# Editing a nanobody against an archaeal nucleotidyltransferase domain protein

The target was a polymerase beta nucleotidyltransferase domain-containing protein from Archaea. The site was a mostly helical surface of aromatic, aliphatic and charged side chains, bordered by a loop and strand.

Target sequence: MAEPEYIIDEAVKGIMALPGSEGVEFIYLYGSVSSGKSHAGSDIDLCIYYSGTDQEAYKFLLSAMSTVDINILDIKLFRQLPLYIRIDVLKGRLLYARYGPKVYEIAYDTLKEYDEFEPRFFDYIGKEAIR

Starting nanobody: QVQLQESGGGSVQAGGSLRLSCVASGSNIEYLIMDWYRQAPGKQRELVAGILPSGTTKYGDFVKGRFTISRDNAKNTVYLQMDSLKPEDTAVYYCAALDLGIFGGLSRYWGHGTQVTVSS

Modelled complex:
């Protein structure tokens, strides 16, 4: 089986080589592979924050999915995920950022929204607040 | 691990001012998102203010120019200047730090809180 880091690196390169890749603000690795808890049958989960309209983002997602082995990699759009899952993405590993300060702004806005809806966030996710 | 210690809370008359301080250790605050939150008895915790590594500041809707977040990176300290205080501002105020982690992991750290009491 190919090394997960090699597969991840090749996927990011392929995504960033696509027409329209200038719309990618970030790419995150999340889920079990990001936490080091992967096991047989685990997917590599990537999340793309894509600027522009929902239609432009969806077209880019389809292109990105065509560049990867969908039996190994799953790709999601950050802006279309439920809030709870967007928090899980941000707990992962940042693989690419077009502009670092933008990533902080996206993360901050997401956490502000989450804290307003889940005031017991610490109790929900363990002894520390967000890790 | 980041540790946070708040100070500067106390009692003040409505219309008065207080300045809260939060001293951090274990990491440089210039690479962190630093926040102030507050929680009044029986109420949900709410964001008061945040300052991003870029220096960009964010405020909760209720603040509207009355509070100012700032930082001194050399002292590893973040501040909340609170002016025109109202009885509704009575709460425990918490400092929080958010680390995005370059190689993985979003980590948030909390201080122990400092009481602010505003009497009419």
């Amino acid at each position: 089986m190919a090394e997960p880091e090699y597969i991840i690196d090749e996927a990011v390169k392929g995504i960033m080589a696509l027409p329209g890749s200038e719309g990618v603000e970030f790419i995150y690795l999340y889920g079990s592979v990001s936490s080091g808890k992967s096991h047989a049958g685990s997917d590599i989960d990537l999340c793309i924050y894509y600027s522009g309209t929902d239609q432009e983002a969806y077209k880019f997602l389809l292109s990105a999915m065509s560049t990867v082995d969908i039996n190994i990699l799953d790709i999601k759009l950050f802006r279309q995920l439920p809030l709870y899952i967007r928090i899980d993405v941000l707990k992962g590993r940042l693989l690419y950022a077009r502009y670092g300060p933008k990533v902080y702004e996206i993360a901050y806005d997401t956490l502000k929204e989450y804290d307003e809806f889940e005031p017991r966030f610490f109790d929900y996710i363990g002894k520390e607040a967000i890790r | 691990q980041v540790q946070l210690q708040e100070s500067g809370g106390g009692s003040v008359q409505a219309g008065g001012s207080l300045r809260l301080s939060c001293v951090a250790s274990g990491s440089n605050i210039e690479y962190l998102i630093m926040d102030w939150y507050r929680q009044a008895p029986g109420k949900q915790r709410e964001l008061v203010a945040g300052i991003l590594p870029s220096g960009t500041t964010k405020y909760g809707d209720f603040v509207k120019g009355r509070f100012t977040i700032s930082r001194d990176n050399a002292k590893n300290t973040v501040y909340l200047q609170m002016d025109s205080l109202k009885p509704e501002d009575t709460a425990v105020y918490y400092c929080a730090a958010l680390d995005l982690g370059i190689f993985g992991g979003l980590s948030r750290y909390w201080g122990h809180g400092t009481q602010v009491t505003v009497s009419s």

Nothing here was measured: structures and outcomes alike were computed predictions. Each candidate was built on the running best, initially the starting nanobody. Edited residues always belong to the binder, and numbering is sequential along each chain.

Candidate 1 was Tyr31→Phe + Leu52→His. Tyr31 in CDR1 had grazed target Tyr104, and Leu52 in CDR2 had rested against target Glu105 and Tyr108. Following these edits, the binder was predicted to bind less tightly. No reliable pose emerged, but polar histidine may have been a poor substitute for leucine's greasy surface.

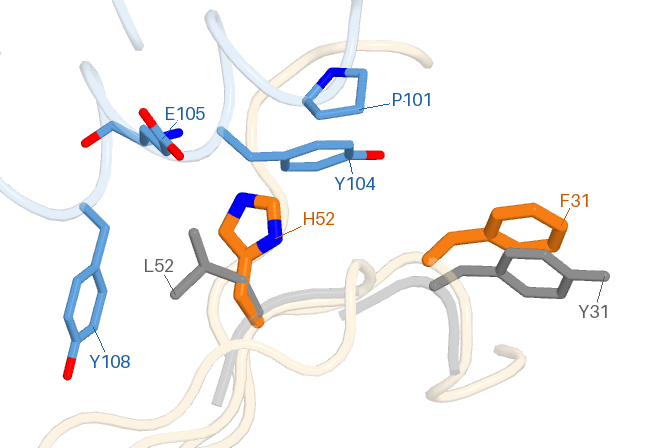
Leu52→His and Tyr31→Phe near target Tyr104, Glu105 and Tyr108, with old side chains gray, new ones orange and target residues blue. Dashes in these pictures mark polar contacts in a single prediction; only those that persist from model to model count as bonds in the text.

Candidate 2 was Gly50→Tyr + Leu106→Gln. Gly50 in CDR2 had brushed target Tyr108, while Leu106 in CDR3 lay against target Lys91, Leu111 and Ile130. Modelled binding was judged far worse than the running best's. The binder could not be placed confidently; crowding at 50 or lost hydrophobic packing at 106 might have been responsible.

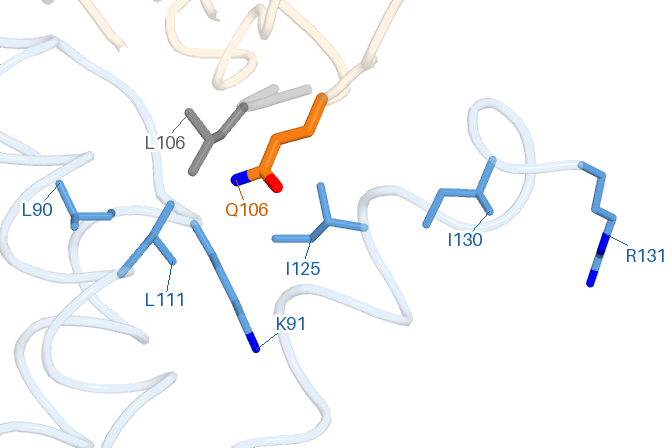
Leu106→Gln beside target Leu90, Lys91, Leu111 and Ile130.

Candidate 3 was Lys58→Phe + Leu100→Val. Lys58 in CDR2 had leaned on target Tyr108 and formed a salt bridge with target Asp109. Leu100 in CDR3 had contacted target Tyr104 and Ala107. The target was expected to find this variant a looser partner. Its pose was uncertain, though the missing salt bridge offered one explanation.

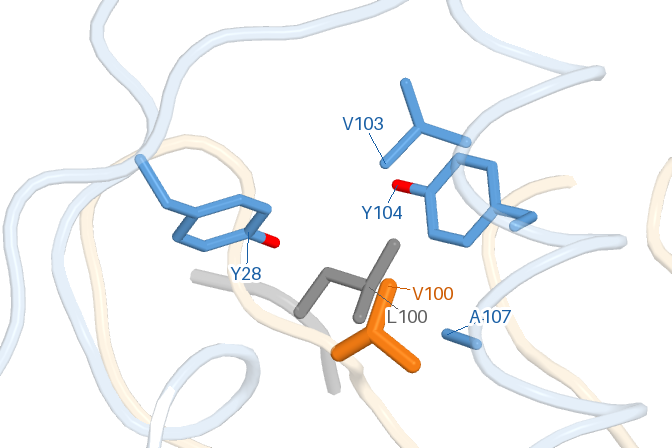
Leu100→Val near target Tyr104 and Ala107.

Candidate 4 was Tyr31→Val + Leu98→Ile. Tyr31 had only skimmed target Tyr104, and Leu98 in CDR3 sat against target Leu111. With these edits, tighter binding was predicted, and both were carried forward. Val31 and Ile98 kept the same partners, so the contacts did not explain the gain.

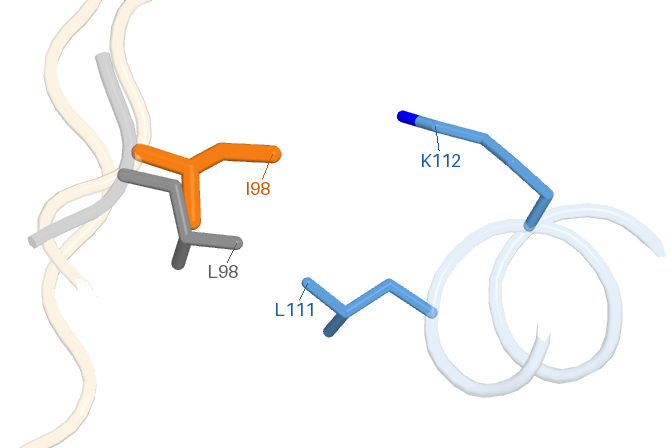
Leu98→Ile beside target Leu111 and Lys112.

Candidate 5 was Ile102→Val + Tyr109→Ser, both in CDR3. Ile102 had lightly touched target Leu94, and Tyr109 had grazed target Gly126, Lys127 and Ala129. Computed binding was judged about equivalent, so the running best stayed. Val102 kept its faint contact and Ser109 made no lasting one, suggesting that the tyrosine ring had contributed little.

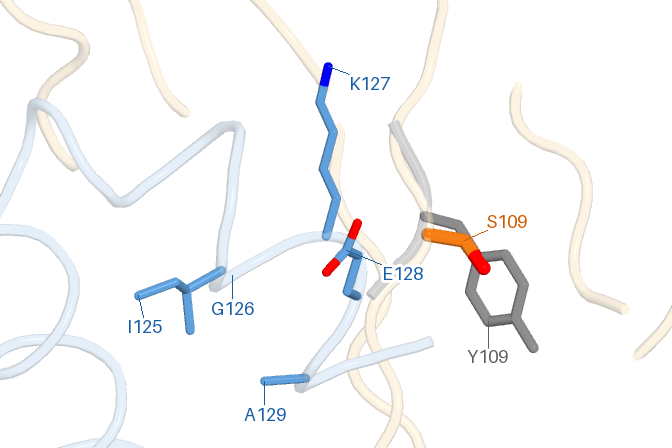
Tyr109→Ser near target Gly126, Lys127 and Ala129.

Candidate 6 was Asp35→Arg + Gly50→Arg. Asp35 in CDR1 had made a salt bridge with target Lys112 and a hydrogen bond to target Tyr108, which Gly50 just reached. With both arginines installed, the binder was predicted to be a far looser partner. It had no dependable pose, plausibly because bulky positive side chains crowded the tyrosine and repelled the lysine.

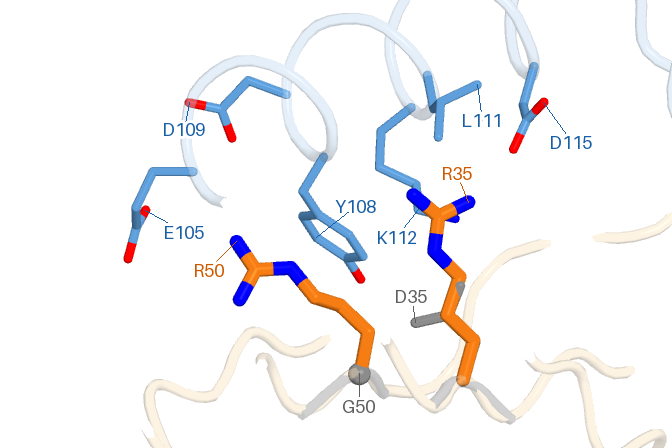
Asp35→Arg and Gly50→Arg, laid onto the earlier pose, near target Tyr108 and Lys112.

Candidate 7 was Ile98→Arg + Gly105→Arg. Ile98 had nestled against target Leu111, and Gly105 in CDR3 shared a backbone hydrogen bond with target Lys91. Following these edits, weaker binding was expected. The pose was unresolved, but long, charged side chains probably fitted poorly at a hydrophobic contact or a close backbone pairing.

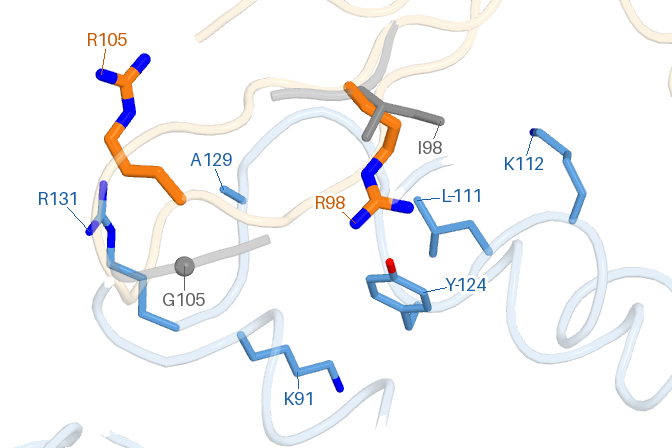
Ile98→Arg and Gly105→Arg, laid onto the earlier pose, near target Lys91, Leu111 and Lys112.

Candidate 8 was Leu106→Thr + Tyr109→Glu. Leu106 had by then settled against target Leu90, Lys91 and Leu111, while Tyr109 skimmed target Gly126, Lys127 and Ala129. Against the running best, predicted binding was far worse. No trustworthy pose resulted. Both polar replacements for Leu106 had accompanied large losses, suggesting a need for hydrophobic bulk, although neither was tested alone.

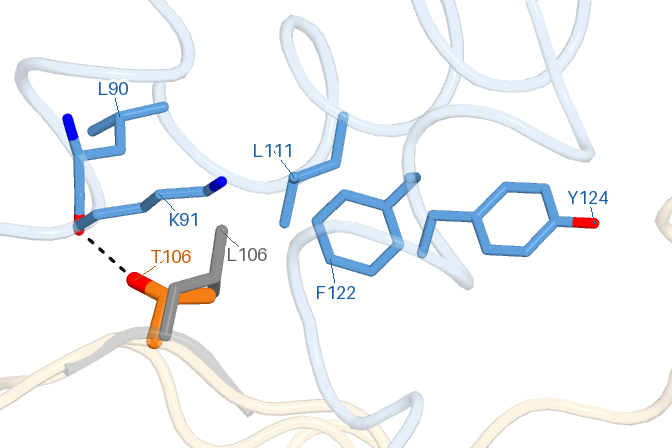
Leu106→Thr beside target Leu90, Lys91 and Leu111.

Candidate 9 was Lys58→Leu + Leu100→Met. Lys58 lay along target Tyr108, its salt bridge now with target Glu105, and Leu100 touched target Tyr104 and Ala107. The target was expected to find this a much looser partner. Placement was unreliable. As in candidate 3, removing a positive charge near acidic target residues may have hurt, but position 100 had changed too.

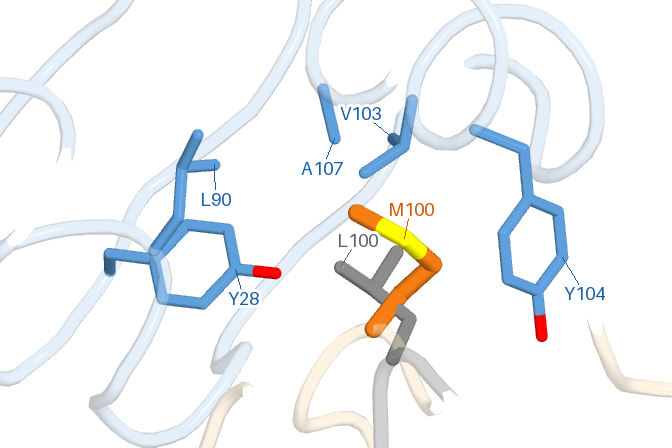
Leu100→Met near target Tyr28, Tyr104 and Ala107.

Candidate 10 was Pro53→Ile + Ser107→Tyr. Pro53 in CDR2 had pressed against target Tyr104, and Ser107 in CDR3 scarcely reached target Ala129. After these edits, the binder was predicted to hold less tightly. With no clear pose, the cause stayed open: proline may have shaped its loop, or tyrosine may have lacked room.

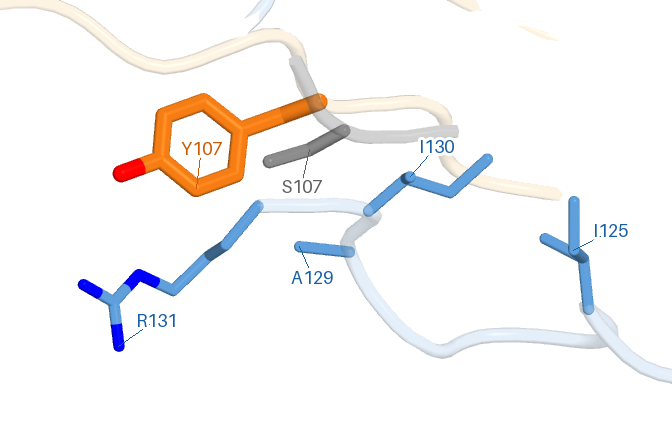
Ser107→Tyr near target Ala129 and Ile130.

Candidate 11 was Gly105→Ile + Arg108→Thr. Gly105 had paired with the backbone of target Lys91. Arg108 in CDR3 had formed a salt bridge with target Asp115 and leaned on target Phe122, close to the like charge of target Lys112. Modelled binding was judged worse. Ile105 lost the backbone bond, and Thr108 kept only the phenylalanine contact. In the binder's framework, Trp110 reached target Ile130, but Tyr37 lost its hydrogen bond to target Asp115. The broken polar contacts likely outweighed the new packing.

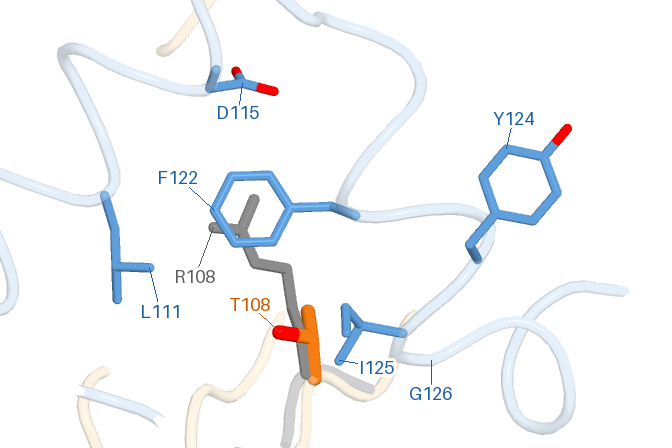
Arg108→Thr beside target Leu111, Asp115 and Phe122.

Candidate 12 was Ile29→Phe + Phe103→Leu. Ile29 in CDR1 had no consistent target contact, and Phe103 in CDR3 brushed target Arg93. With these edits engineered in, the binder was a tighter predicted partner and became the running best. Neither position gained contacts, but binder Ile98 now met target Tyr108, while binder Tyr37 lost its bond to target Asp115. The benefit may have been indirect, through loop shape.

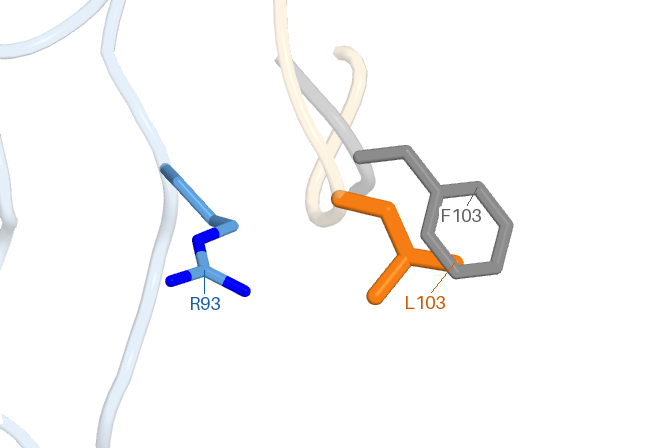
Phe103→Leu beside target Arg93.

Candidate 13 was Asp35→Pro + Gly104→Asn. Asp35 had engaged target Tyr108 and Lys112, and Gly104 in CDR3 skimmed target Lys91, Gly92 and Arg93. Following these edits, binding was computed to weaken. Pro35 merely grazed the tyrosine, Asn104 made only faint contacts, and the pose shifted. Contacts were traded: binder Leu106 gained a backbone bond to target Leu90, while binder Gly105 lost its own to target Lys91. Losing aspartate's hydrogen bond and salt bridge probably contributed.

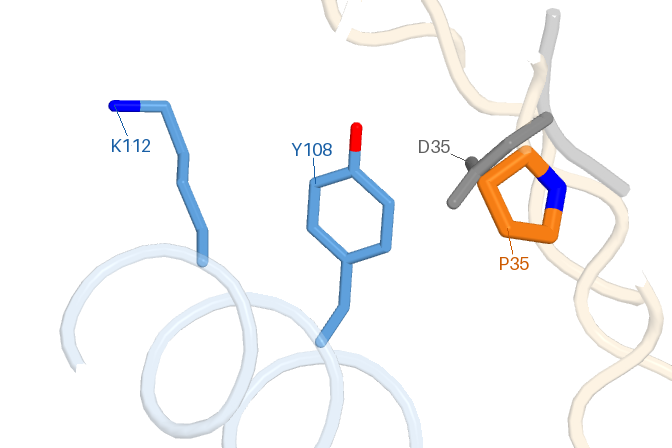
Asp35→Pro beside target Tyr108 and Lys112.

Candidate 14 was Thr56→Ser + Ile102→Pro. Thr56 in CDR2 had barely reached target Glu105. Ile102 by then lay against target Leu94 and Tyr104, sharing a backbone hydrogen bond with the former. Predicted binding was judged better, and both edits were kept. Ser56 hydrogen-bonded to target Glu105, and binder Tyr37 regained its bond to target Asp115. These gains apparently offset the contacts lost by Pro102, which has no backbone NH to donate.

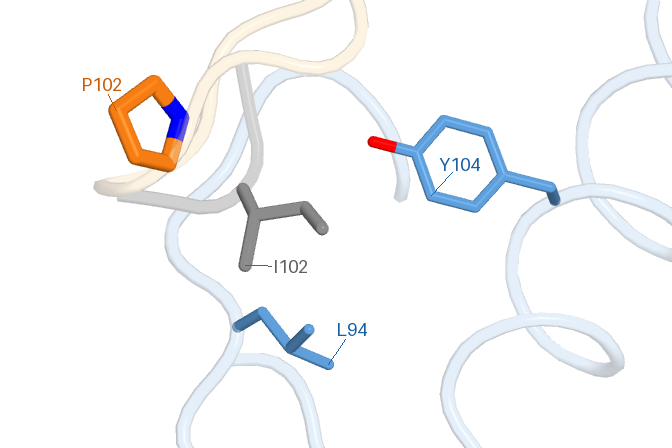
Ile102→Pro near target Leu94 and Tyr104.

Candidate 15 was Asp35→Asn + Arg108→Asp. Asp35 had held target Tyr108 and Lys112, while Arg108 paired with target Asp115 and rested on target Leu111 and Ile125. The target was expected to find this variant a far looser partner. No convincing pose was found. Neutralizing one charge and reversing the other presumably broke both salt bridges.

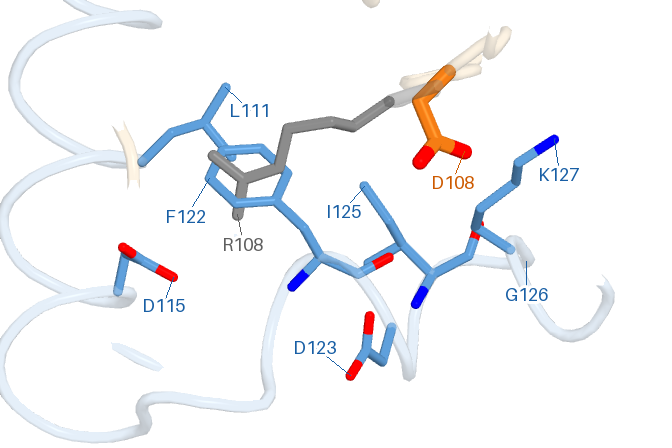
Arg108→Asp near target Leu111, Asp115 and Ile125.

Candidate 16 was Leu100→Val + Pro102→Leu. Leu100 had sat against target Tyr104 and Ala107, and Pro102 had no stable contact. Following these edits, the binder was predicted to bind more tightly, and both were kept. Val100 retained its partners, while Leu102 restored packing and a backbone bond with target Leu94. Binder Gly104 gained a backbone bond to target Gly92, although binder Val31 lost a hydrogen bond to target Tyr104 and binder Leu106 left target Leu90. The extended backbone pairing likely helped. Valine's acceptance here also pointed, tentatively, to Lys58→Phe as the problem in candidate 3.

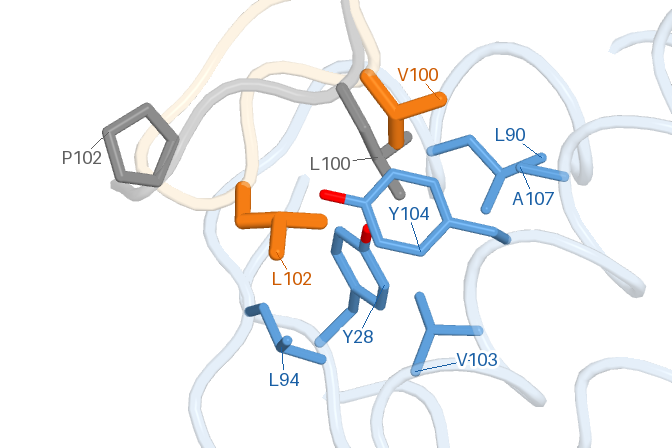
Leu100→Val and Pro102→Leu near target Leu94, Tyr104 and Ala107.

Candidate 16 was the overall best, with a confidently modelled interface and far better predicted binding than the start. It carried Ile29→Phe + Tyr31→Val + Thr56→Ser + Leu98→Ile + Leu100→Val + Ile102→Leu + Phe103→Leu.

Final sequence: QVQLQESGGGSVQAGGSLRLSCVASGSNFEVLIMDWYRQAPGKQRELVAGILPSGSTKYGDFVKGRFTISRDNAKNTVYLQMDSLKPEDTAVYYCAAIDVGLLGGLSRYWGHGTQVTVSS

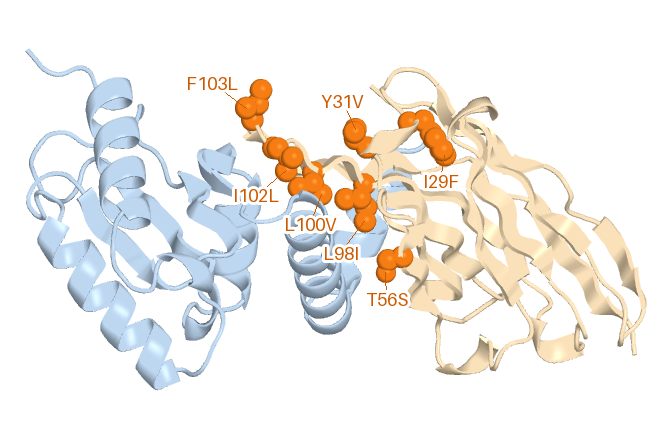
The final complex, with the target pale blue, the binder pale orange and side chains that differ from the start as orange spheres.

The predictions favored hydrophobic cover for target Tyr104, Ala107, Tyr108 and Leu111, supplied by binder Ile33, Leu52, Pro53, Ile98 and Val100. Around it they favored matched polar partners on the binder: aspartate at 35 for target Lys112 and Tyr108, serine at 56 and lysine at 58 for target Glu105, and arginine at 108 for target Asp115. CDR3 fared best with its backbone bonded to target Lys91, Gly92 and Leu94, using glycines at binder positions 104 and 105 and leucines at 102, 103 and 106.

Because the edits came in pairs, these individual preferences remained inferences. On the binder, the predictions argued against removing the charges at 35, 58 or 108, putting polar side chains at 52, 98 or 106, and adding bulk at glycines 50, 104 and 105.